Client: The target is ferrous iron transport protein A from Chloroflexota: MNDVLNQTFPLSQAASGQTVRLARIEAGKKLKHRLTELGLTPGVSLTVIQDNGGPLLVSVRDSRVALGRGMADKMFVVGD

The starting nanobody, numbered sequentially, is: EVQLVESGGGLVQAGGSLRLSCVASGITISDHEMAWYRQPPGNERDWVATIEGGSTYYADSVKGRFTVSRDNAKNTLYLQMNSLEPEDTATYYCWDFVEQIWGQGTLVTVSS

Structure prediction before any mutation:
């Protein structure tokens, strides 16, 4: 039923330098739409770039996107 | 159209204080995670402070000296900067994490 092997976790908990895959976004329509426009859709790979413990800076394809910790808490990922 | 307009920058002596304002239009500021960043001359933009809901967060370099707050009735974000140091010299920018937009910036110069 619930296998630990494929657990998702909030993006805000990913380690600096970690590459993860976005599994789902648990947010309202407006925020989901905006994240989609930034290329942050389920299935995409992204890499957390450490930058001083503040907002998460992530790399998606060739772009960097700054994510607030509140936003990252709503984005669920799987490890690579 | 979403706009963020910063103001309140200027020249101040070390040890002084300034209050920056960021007036937002096209959004309701209390619904968005918002931040202040700063860009020292010739350097990258550095995160300063974030406000989301009732929570505030600060870079270590400004903790205890800077306070982020907002006035929802005026749709305005504030940054109170106390005990300013020459290293705080920068252009300060308001940032909306949801819209991914910057304001035009306001220059703060701290002289020794």
């Amino acid at each position: 039923m619930n296998d630990v092997l494929n657990q998702t976790f909030p993006l805000s908990q990913a380690a600096s330098g970690q590459t993860v895959r976005l599994a789902r976004i648990e947010a309202g329509k407006k925020l989901k739409h905006r994240l989609t426009e930034l290329g942050l859709t389920p299935g995409v790979s992204l890499t957390v770039i450490q930058d001083n413990g503040g907002p998460l800076l992530v790399s998606v394809r060739d772009s960097r996107v700054a994510l607030g910790r509140g936003m990252a808490d709503k984005m669920f990922v799987v490890g690579d | 159209e979403v706009q963020l307009v910063e103001s309140g920058g200027g020249l101040v002596q070390a040890g002084g204080s300034l209050r920056l304002s960021c007036v937002a239009s096209g959004i309701t500021i209390s619904d968005h995670e918002m931040a202040w960043y700063r860009q020292p001359p010739g350097n990258e933009r550095d995160w300063v402070a974030t406000i989301e809901g009732g929570s505030t967060y600060y870079a270590d370099s400004v903790k205890g000296r800077f306070t982020v707050s907002r006035d929802n009735a005026k749709n305005t974000l504030y940054l109170q900067m106390n005990s300013l140091e020459p290293e705080d010299t920068a252009t300060y920018y308001c940032w909306d994490f949801v819209e991914q937009i910057w304001g035009q910036g306001t220059l703060v110069t701290v002289s020794s």

Consultant: All structures and binding effects here are computational predictions, not experimental measurements.

Client: Classify the predicted effect of W95F/V98P, in the binder's CDR3, on affinity: enhancing, neutral or detrimental?

Consultant: Detrimental. Trp95 has no steady contact, while Val98 touches target Leu31 and hydrogen-bonds to target Arg34 through its backbone. The variant has no reliable pose. Proline may distort the loop, but neither substitution is isolated. The starting design remains the template, our running best.

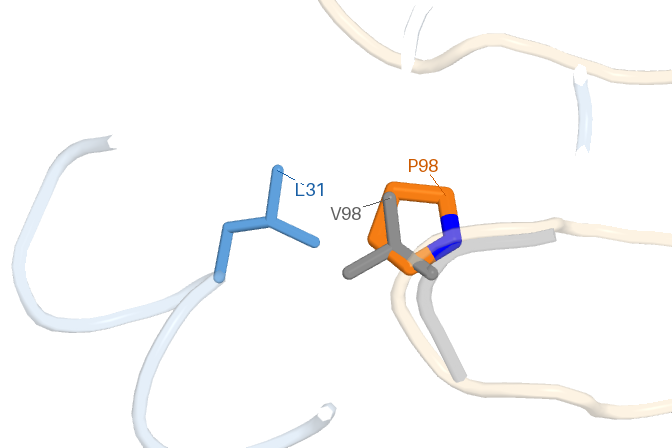
V98P overlaid on the earlier pose near Leu31, with old side chains gray, new ones orange and target residues blue. These views use one predicted model apiece and draw its polar contacts as dashes; only those that persist from model to model count as bonds in the text.

Client: Does E99L gain or lose predicted affinity against the template?

Consultant: It loses affinity. Glu99, in CDR3, hydrogen-bonds to target Arg34 through its backbone, and with leucine the pose becomes uncertain. Leucine has the same backbone groups, so that contact doesn't explain the loss.

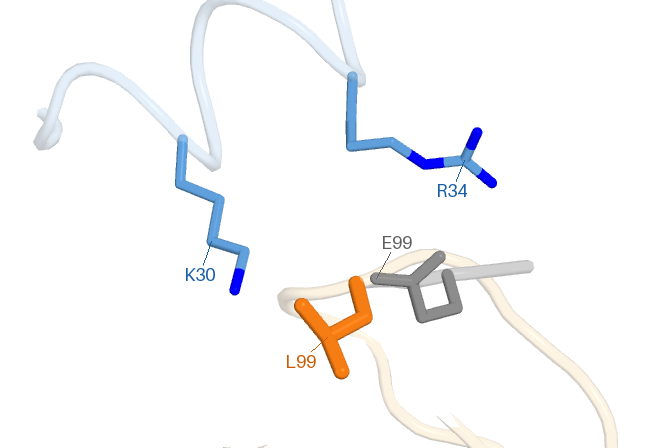
E99L near target Lys30 and Arg34.

Client: Is predicted binding better after F97L, or not?

Consultant: Not. It's worse. Phe97, in CDR3, lies against target Pro55, Ala66, Leu67, Gly68 and Met71. Leucine yields no dependable pose, perhaps because it cannot cover this largely nonpolar patch as a ring does.

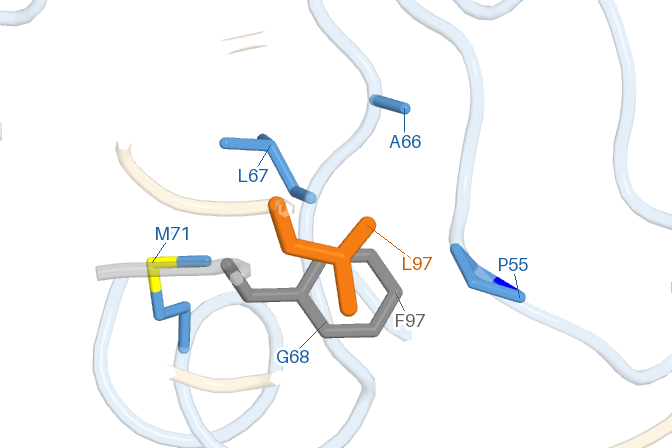
F97L with target Pro55, Ala66, Leu67, Gly68 and Met71.

Client: Say we engineer in E99N. Predicted gain, loss or no real change?

Consultant: A large loss. Glu99's backbone bond to target Arg34 gives way to an unresolved pose. Polarity alone apparently cannot replace glutamate in this template.

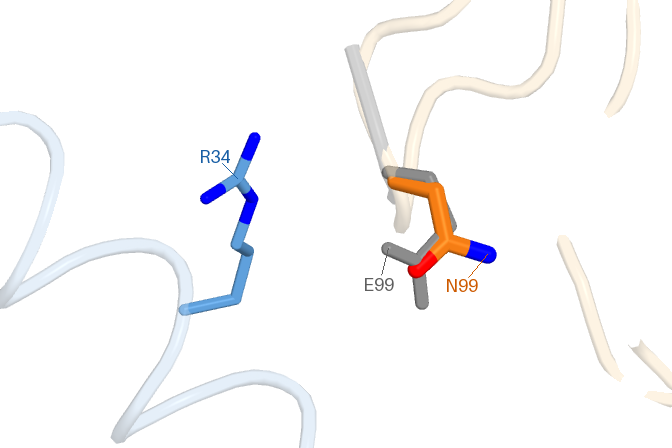
E99N beside target Arg34.

Client: How would you classify the predicted effect of E33D/E99Q?

Consultant: Detrimental, with no trustworthy pose. Glu33, in CDR1, rests on target Gly68 and hydrogen-bonds to the backbone of Arg69, Gly70 and Met71. They begin a helix, where exposed amide groups suit a carboxylate. Aspartate may fall short, though the change at binder position 99 could also be responsible.

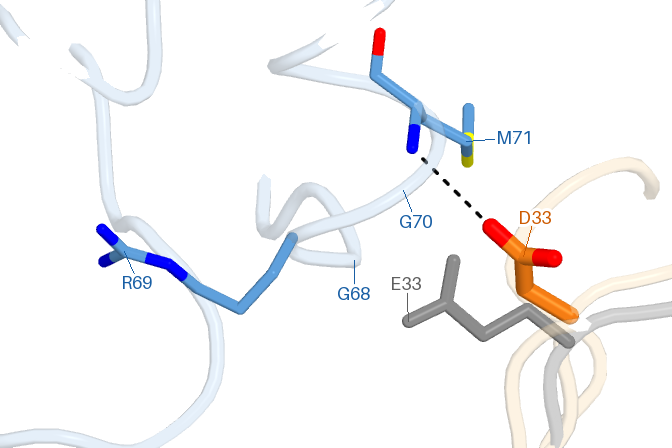
E33D with target Gly68, Arg69, Gly70 and Met71.

Client: Does E33I/T50D gain or lose computed affinity?

Consultant: It loses heavily, and its placement is uncertain. Isoleucine's side chain cannot make Glu33's hydrogen bonds. Thr50, in CDR2, only grazes target Pro55, and aspartate would bring charge near that nonpolar ring. Either could contribute.

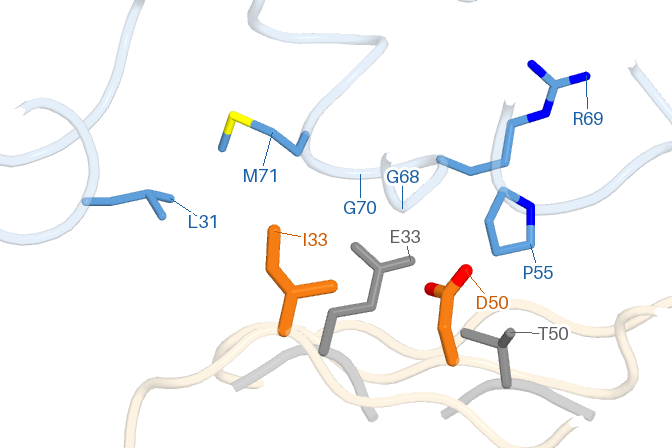
E33I/T50D with target Leu31, Pro55 and Gly68 through Met71.

Client: Is modelled binding better after Y57W?

Consultant: Better, yes. Tyr57, in CDR2, has no lasting contact, whereas tryptophan lies against target Arg69 and Gly70. Its larger ring plausibly reaches the surface that glycine leaves open. Although binder Val98 loses contact with target Leu31, this becomes the template.

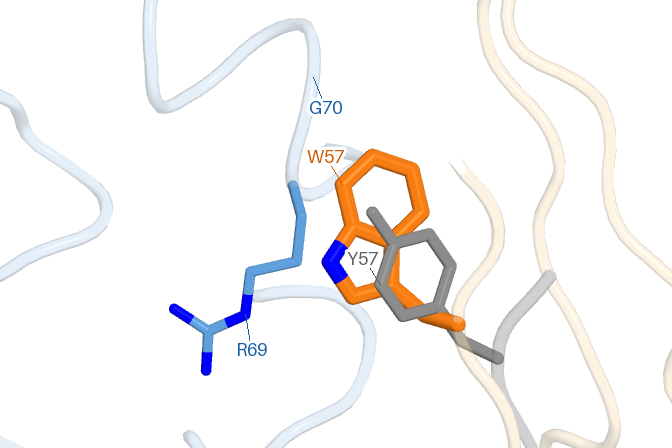
Y57W beside target Arg69 and Gly70.

Client: Say we introduce V98W/E99D. Predicted gain, loss or no real change?

Consultant: A large loss. Trp98 keeps valine's contacts with target Arg34 and adds Lys30 and Leu31, but Asp99 only brushes Arg34, without the backbone bond. The pose shifts: binder Tyr37 meets target Gly54 and Pro55, and binder Glu44 meets target Asn52. Meanwhile Glu33 loses target Gly68 and its bonds to Arg69 and Gly70, which may outweigh the additions.

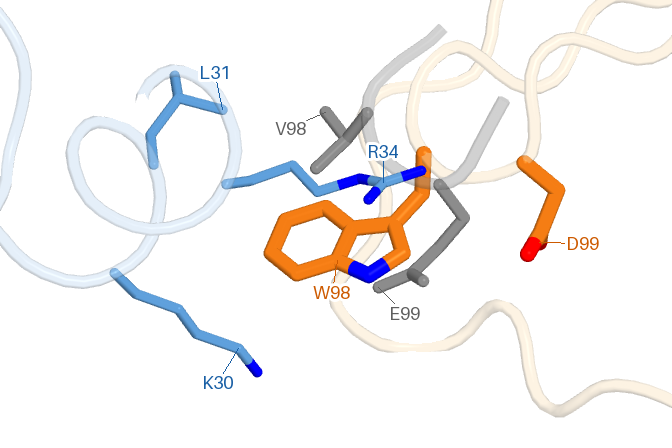
V98W/E99D with target Lys30, Leu31 and Arg34.

Client: Classify the predicted effect of V98W/Q100R.

Consultant: Enhancing, and both carry forward. Trp98 trades valine's contacts with target Arg34 for Lys30, Leu31 and Met71. In CDR3, Arg100 touches target Leu38 as glutamine does, but lacks its bond to the Ala66 backbone in this model. Neither substitution earns sole credit, though tryptophan's acceptance here casts suspicion on Asp99 in the previous trial.

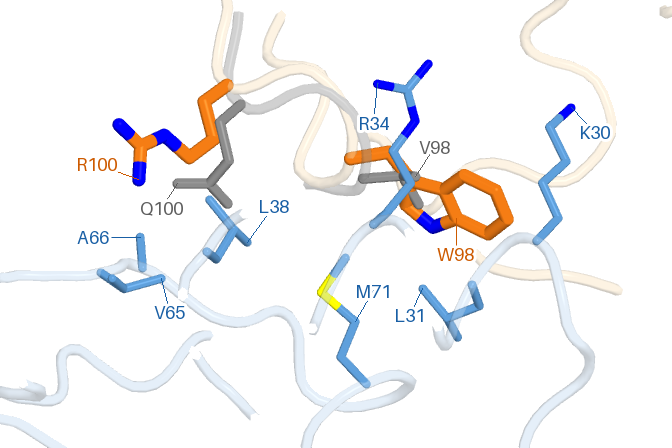
V98W/Q100R with target Lys30, Leu31, Arg34, Leu38, Val65, Ala66 and Met71.

Client: Does W98M gain or lose predicted affinity?

Consultant: It gains, and becomes the template. Methionine keeps target Lys30 and Leu31 and exchanges Met71 for Arg34. A flexible nonpolar chain may settle along this helix more easily than a rigid ring.

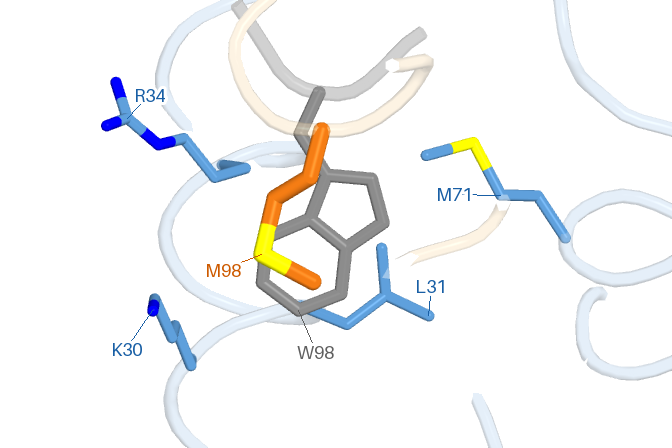
W98M with target Lys30, Leu31, Arg34 and Met71.

Client: Is predicted binding better after W57M, or not?

Consultant: Not. It's much worse. Methionine retains target Arg69 but loses Gly70, as does binder Glu33. This site seems to need tryptophan's broad face, which neither methionine nor tyrosine matches.

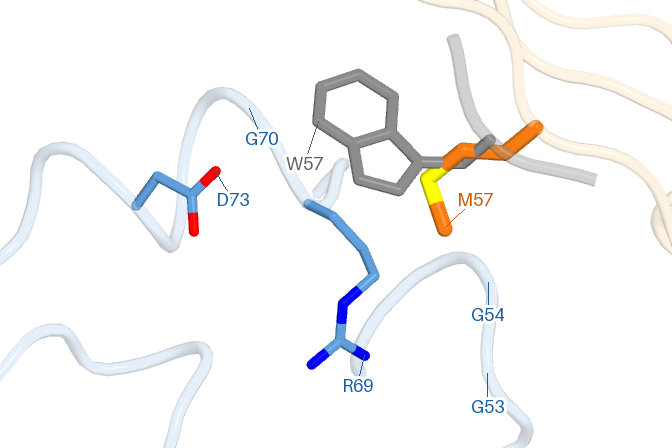
W57M with target Gly53, Gly54, Arg69, Gly70 and Asp73.

Client: Say we make F97R. What change is predicted?

Consultant: A large loss. Phenylalanine covers target Pro55, Leu67, Gly68 and Met71, while arginine gives no credible pose. Burying a charge there is probably costly, and the leucine result suggests shape matters too.

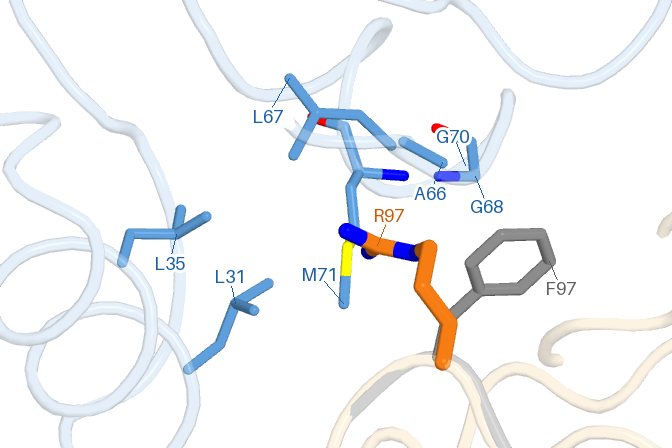
F97R overlaid on the earlier pose, with target Leu31, Leu35, Ala66 through Gly68, Gly70 and Met71.

Client: Is E33P predicted to be enhancing, neutral or detrimental?

Consultant: Strongly detrimental, leaving the pose unsettled. Proline has no side-chain acceptor to replace Glu33's bonds to the backbone of target Arg69, Gly70 and Met71, and it may also bend CDR1.

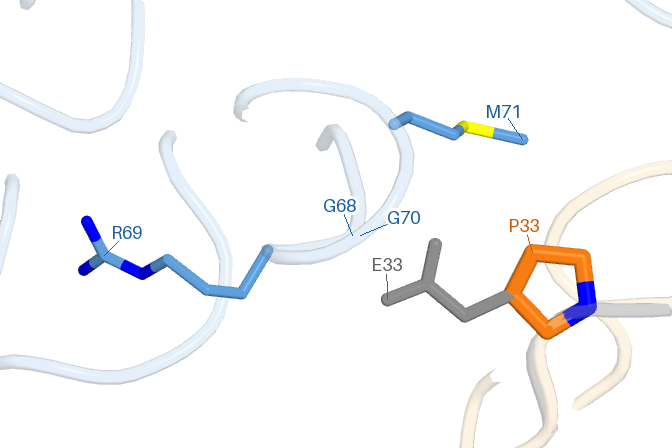
E33P overlaid on the earlier pose, with target Gly68 through Met71.

Client: Does R100N gain or lose modelled affinity?

Consultant: It loses a great deal. In this template Arg100 both touches target Leu38 and hydrogen-bonds to the Ala66 backbone. Asparagine, with no reliable placement, is probably too short to do both, as glutamine and arginine can.

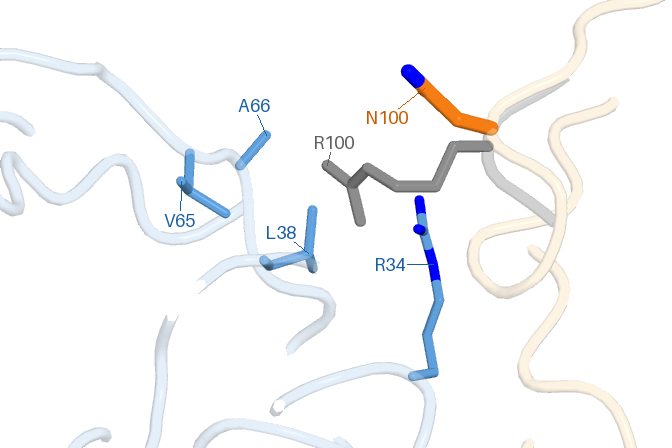
R100N with target Arg34, Leu38, Val65 and Ala66.

Client: Is predicted binding better after E99L in the current template?

Consultant: Not better; essentially unchanged, so Glu99 stays. Both residues only skim target Arg34. The same substitution hurts the starting design, so position 99 apparently matters less with the present neighbors.

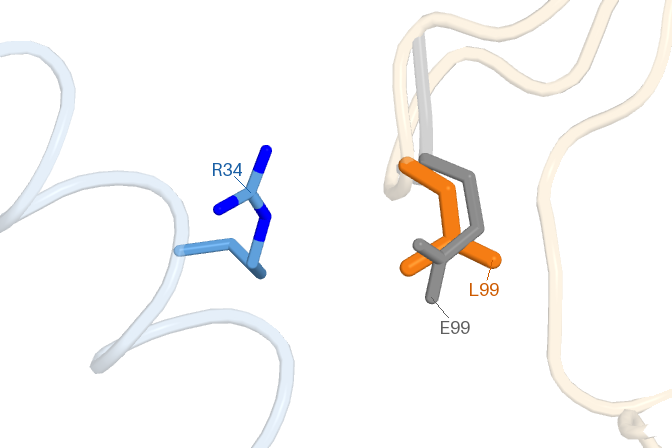
E99L beside target Arg34.

Client: Say we put in E33N. Predicted gain, loss or no real change?

Consultant: A large loss, without a dependable pose. Asparagine can hydrogen-bond, but is shorter and uncharged. The backbone of target Arg69, Gly70 and Met71 seems to call for glutamate's reach and charge.

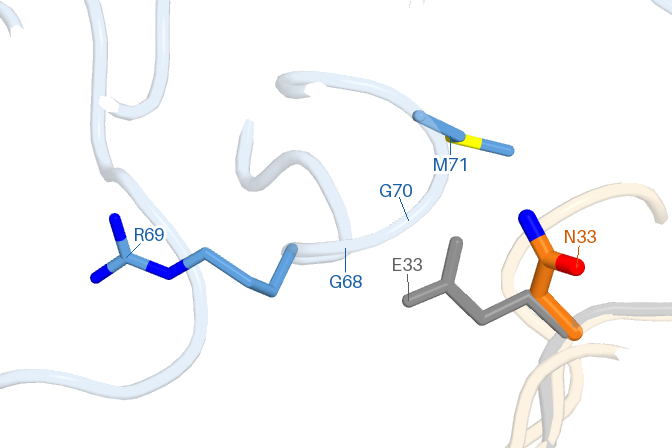
E33N overlaid on the earlier pose, with target Gly68 through Met71.

Client: Classify the predicted effect of M98P/R100L.

Consultant: Strongly detrimental, with an uncertain pose. Proline lacks methionine's reach toward target Lys30, Leu31 and Arg34, and leucine's side chain cannot bond to Ala66 as arginine can. Their shares cannot be separated.

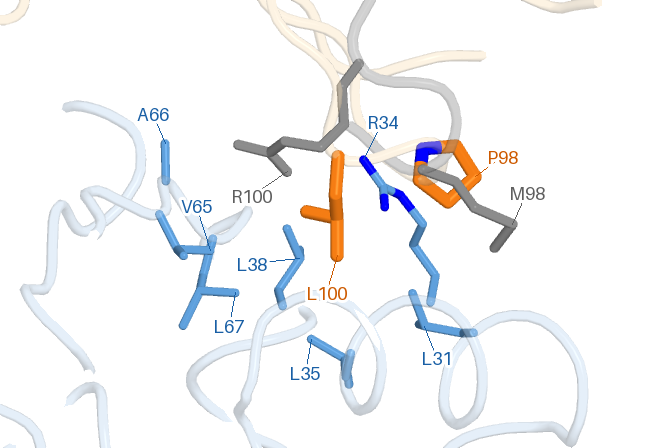
M98P/R100L with target Leu31, Arg34, Leu35, Leu38 and Val65 through Leu67.

Client: Which design is best overall?

Consultant: The one carrying Y57W/V98M/Q100R, predicted to bind far better than the start, with a confidently modelled interface: EVQLVESGGGLVQAGGSLRLSCVASGITISDHEMAWYRQPPGNERDWVATIEGGSTWYADSVKGRFTVSRDNAKNTLYLQMNSLEPEDTATYYCWDFMERIWGQGTLVTVSS

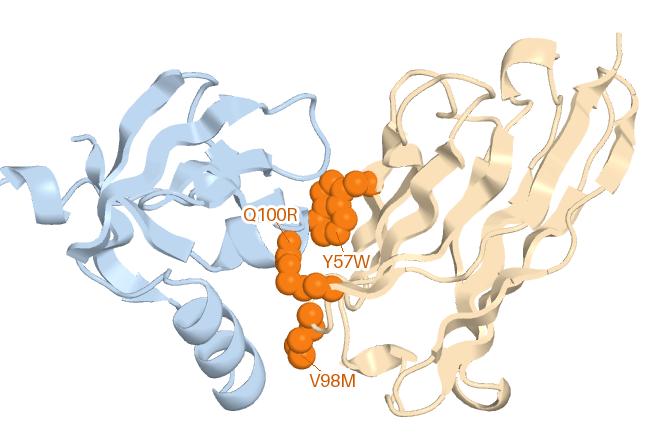
The final complex, target pale blue and binder pale orange, with changed side chains as orange spheres.

Client: What does this target want from a binder?

Consultant: The predictions favor glutamate at binder position 33 for the helix start at target Arg69 to Met71, with tryptophan at 57 covering Arg69 and Gly70. In CDR3 they favor phenylalanine at 97 on the nonpolar patch, flexible methionine at 98 against target Lys30, Leu31 and Arg34, and a long hydrogen-bond donor at 100 spanning target Leu38 and Ala66.

Three positions never varied here also contribute in the final model: binder Trp47 covers target Gly53 to Pro55, binder His32 hydrogen-bonds to target Lys30, and binder Glu52 forms a salt bridge with target Lys74.

The predictions argue against replacing Glu33 or Phe97, or shrinking 57 or 100. Proline at 98 is suspect, though seen only in pairs. Position 99 accepts leucine only in the later template, and short polar residues there appear only in designs predicted to be much weaker.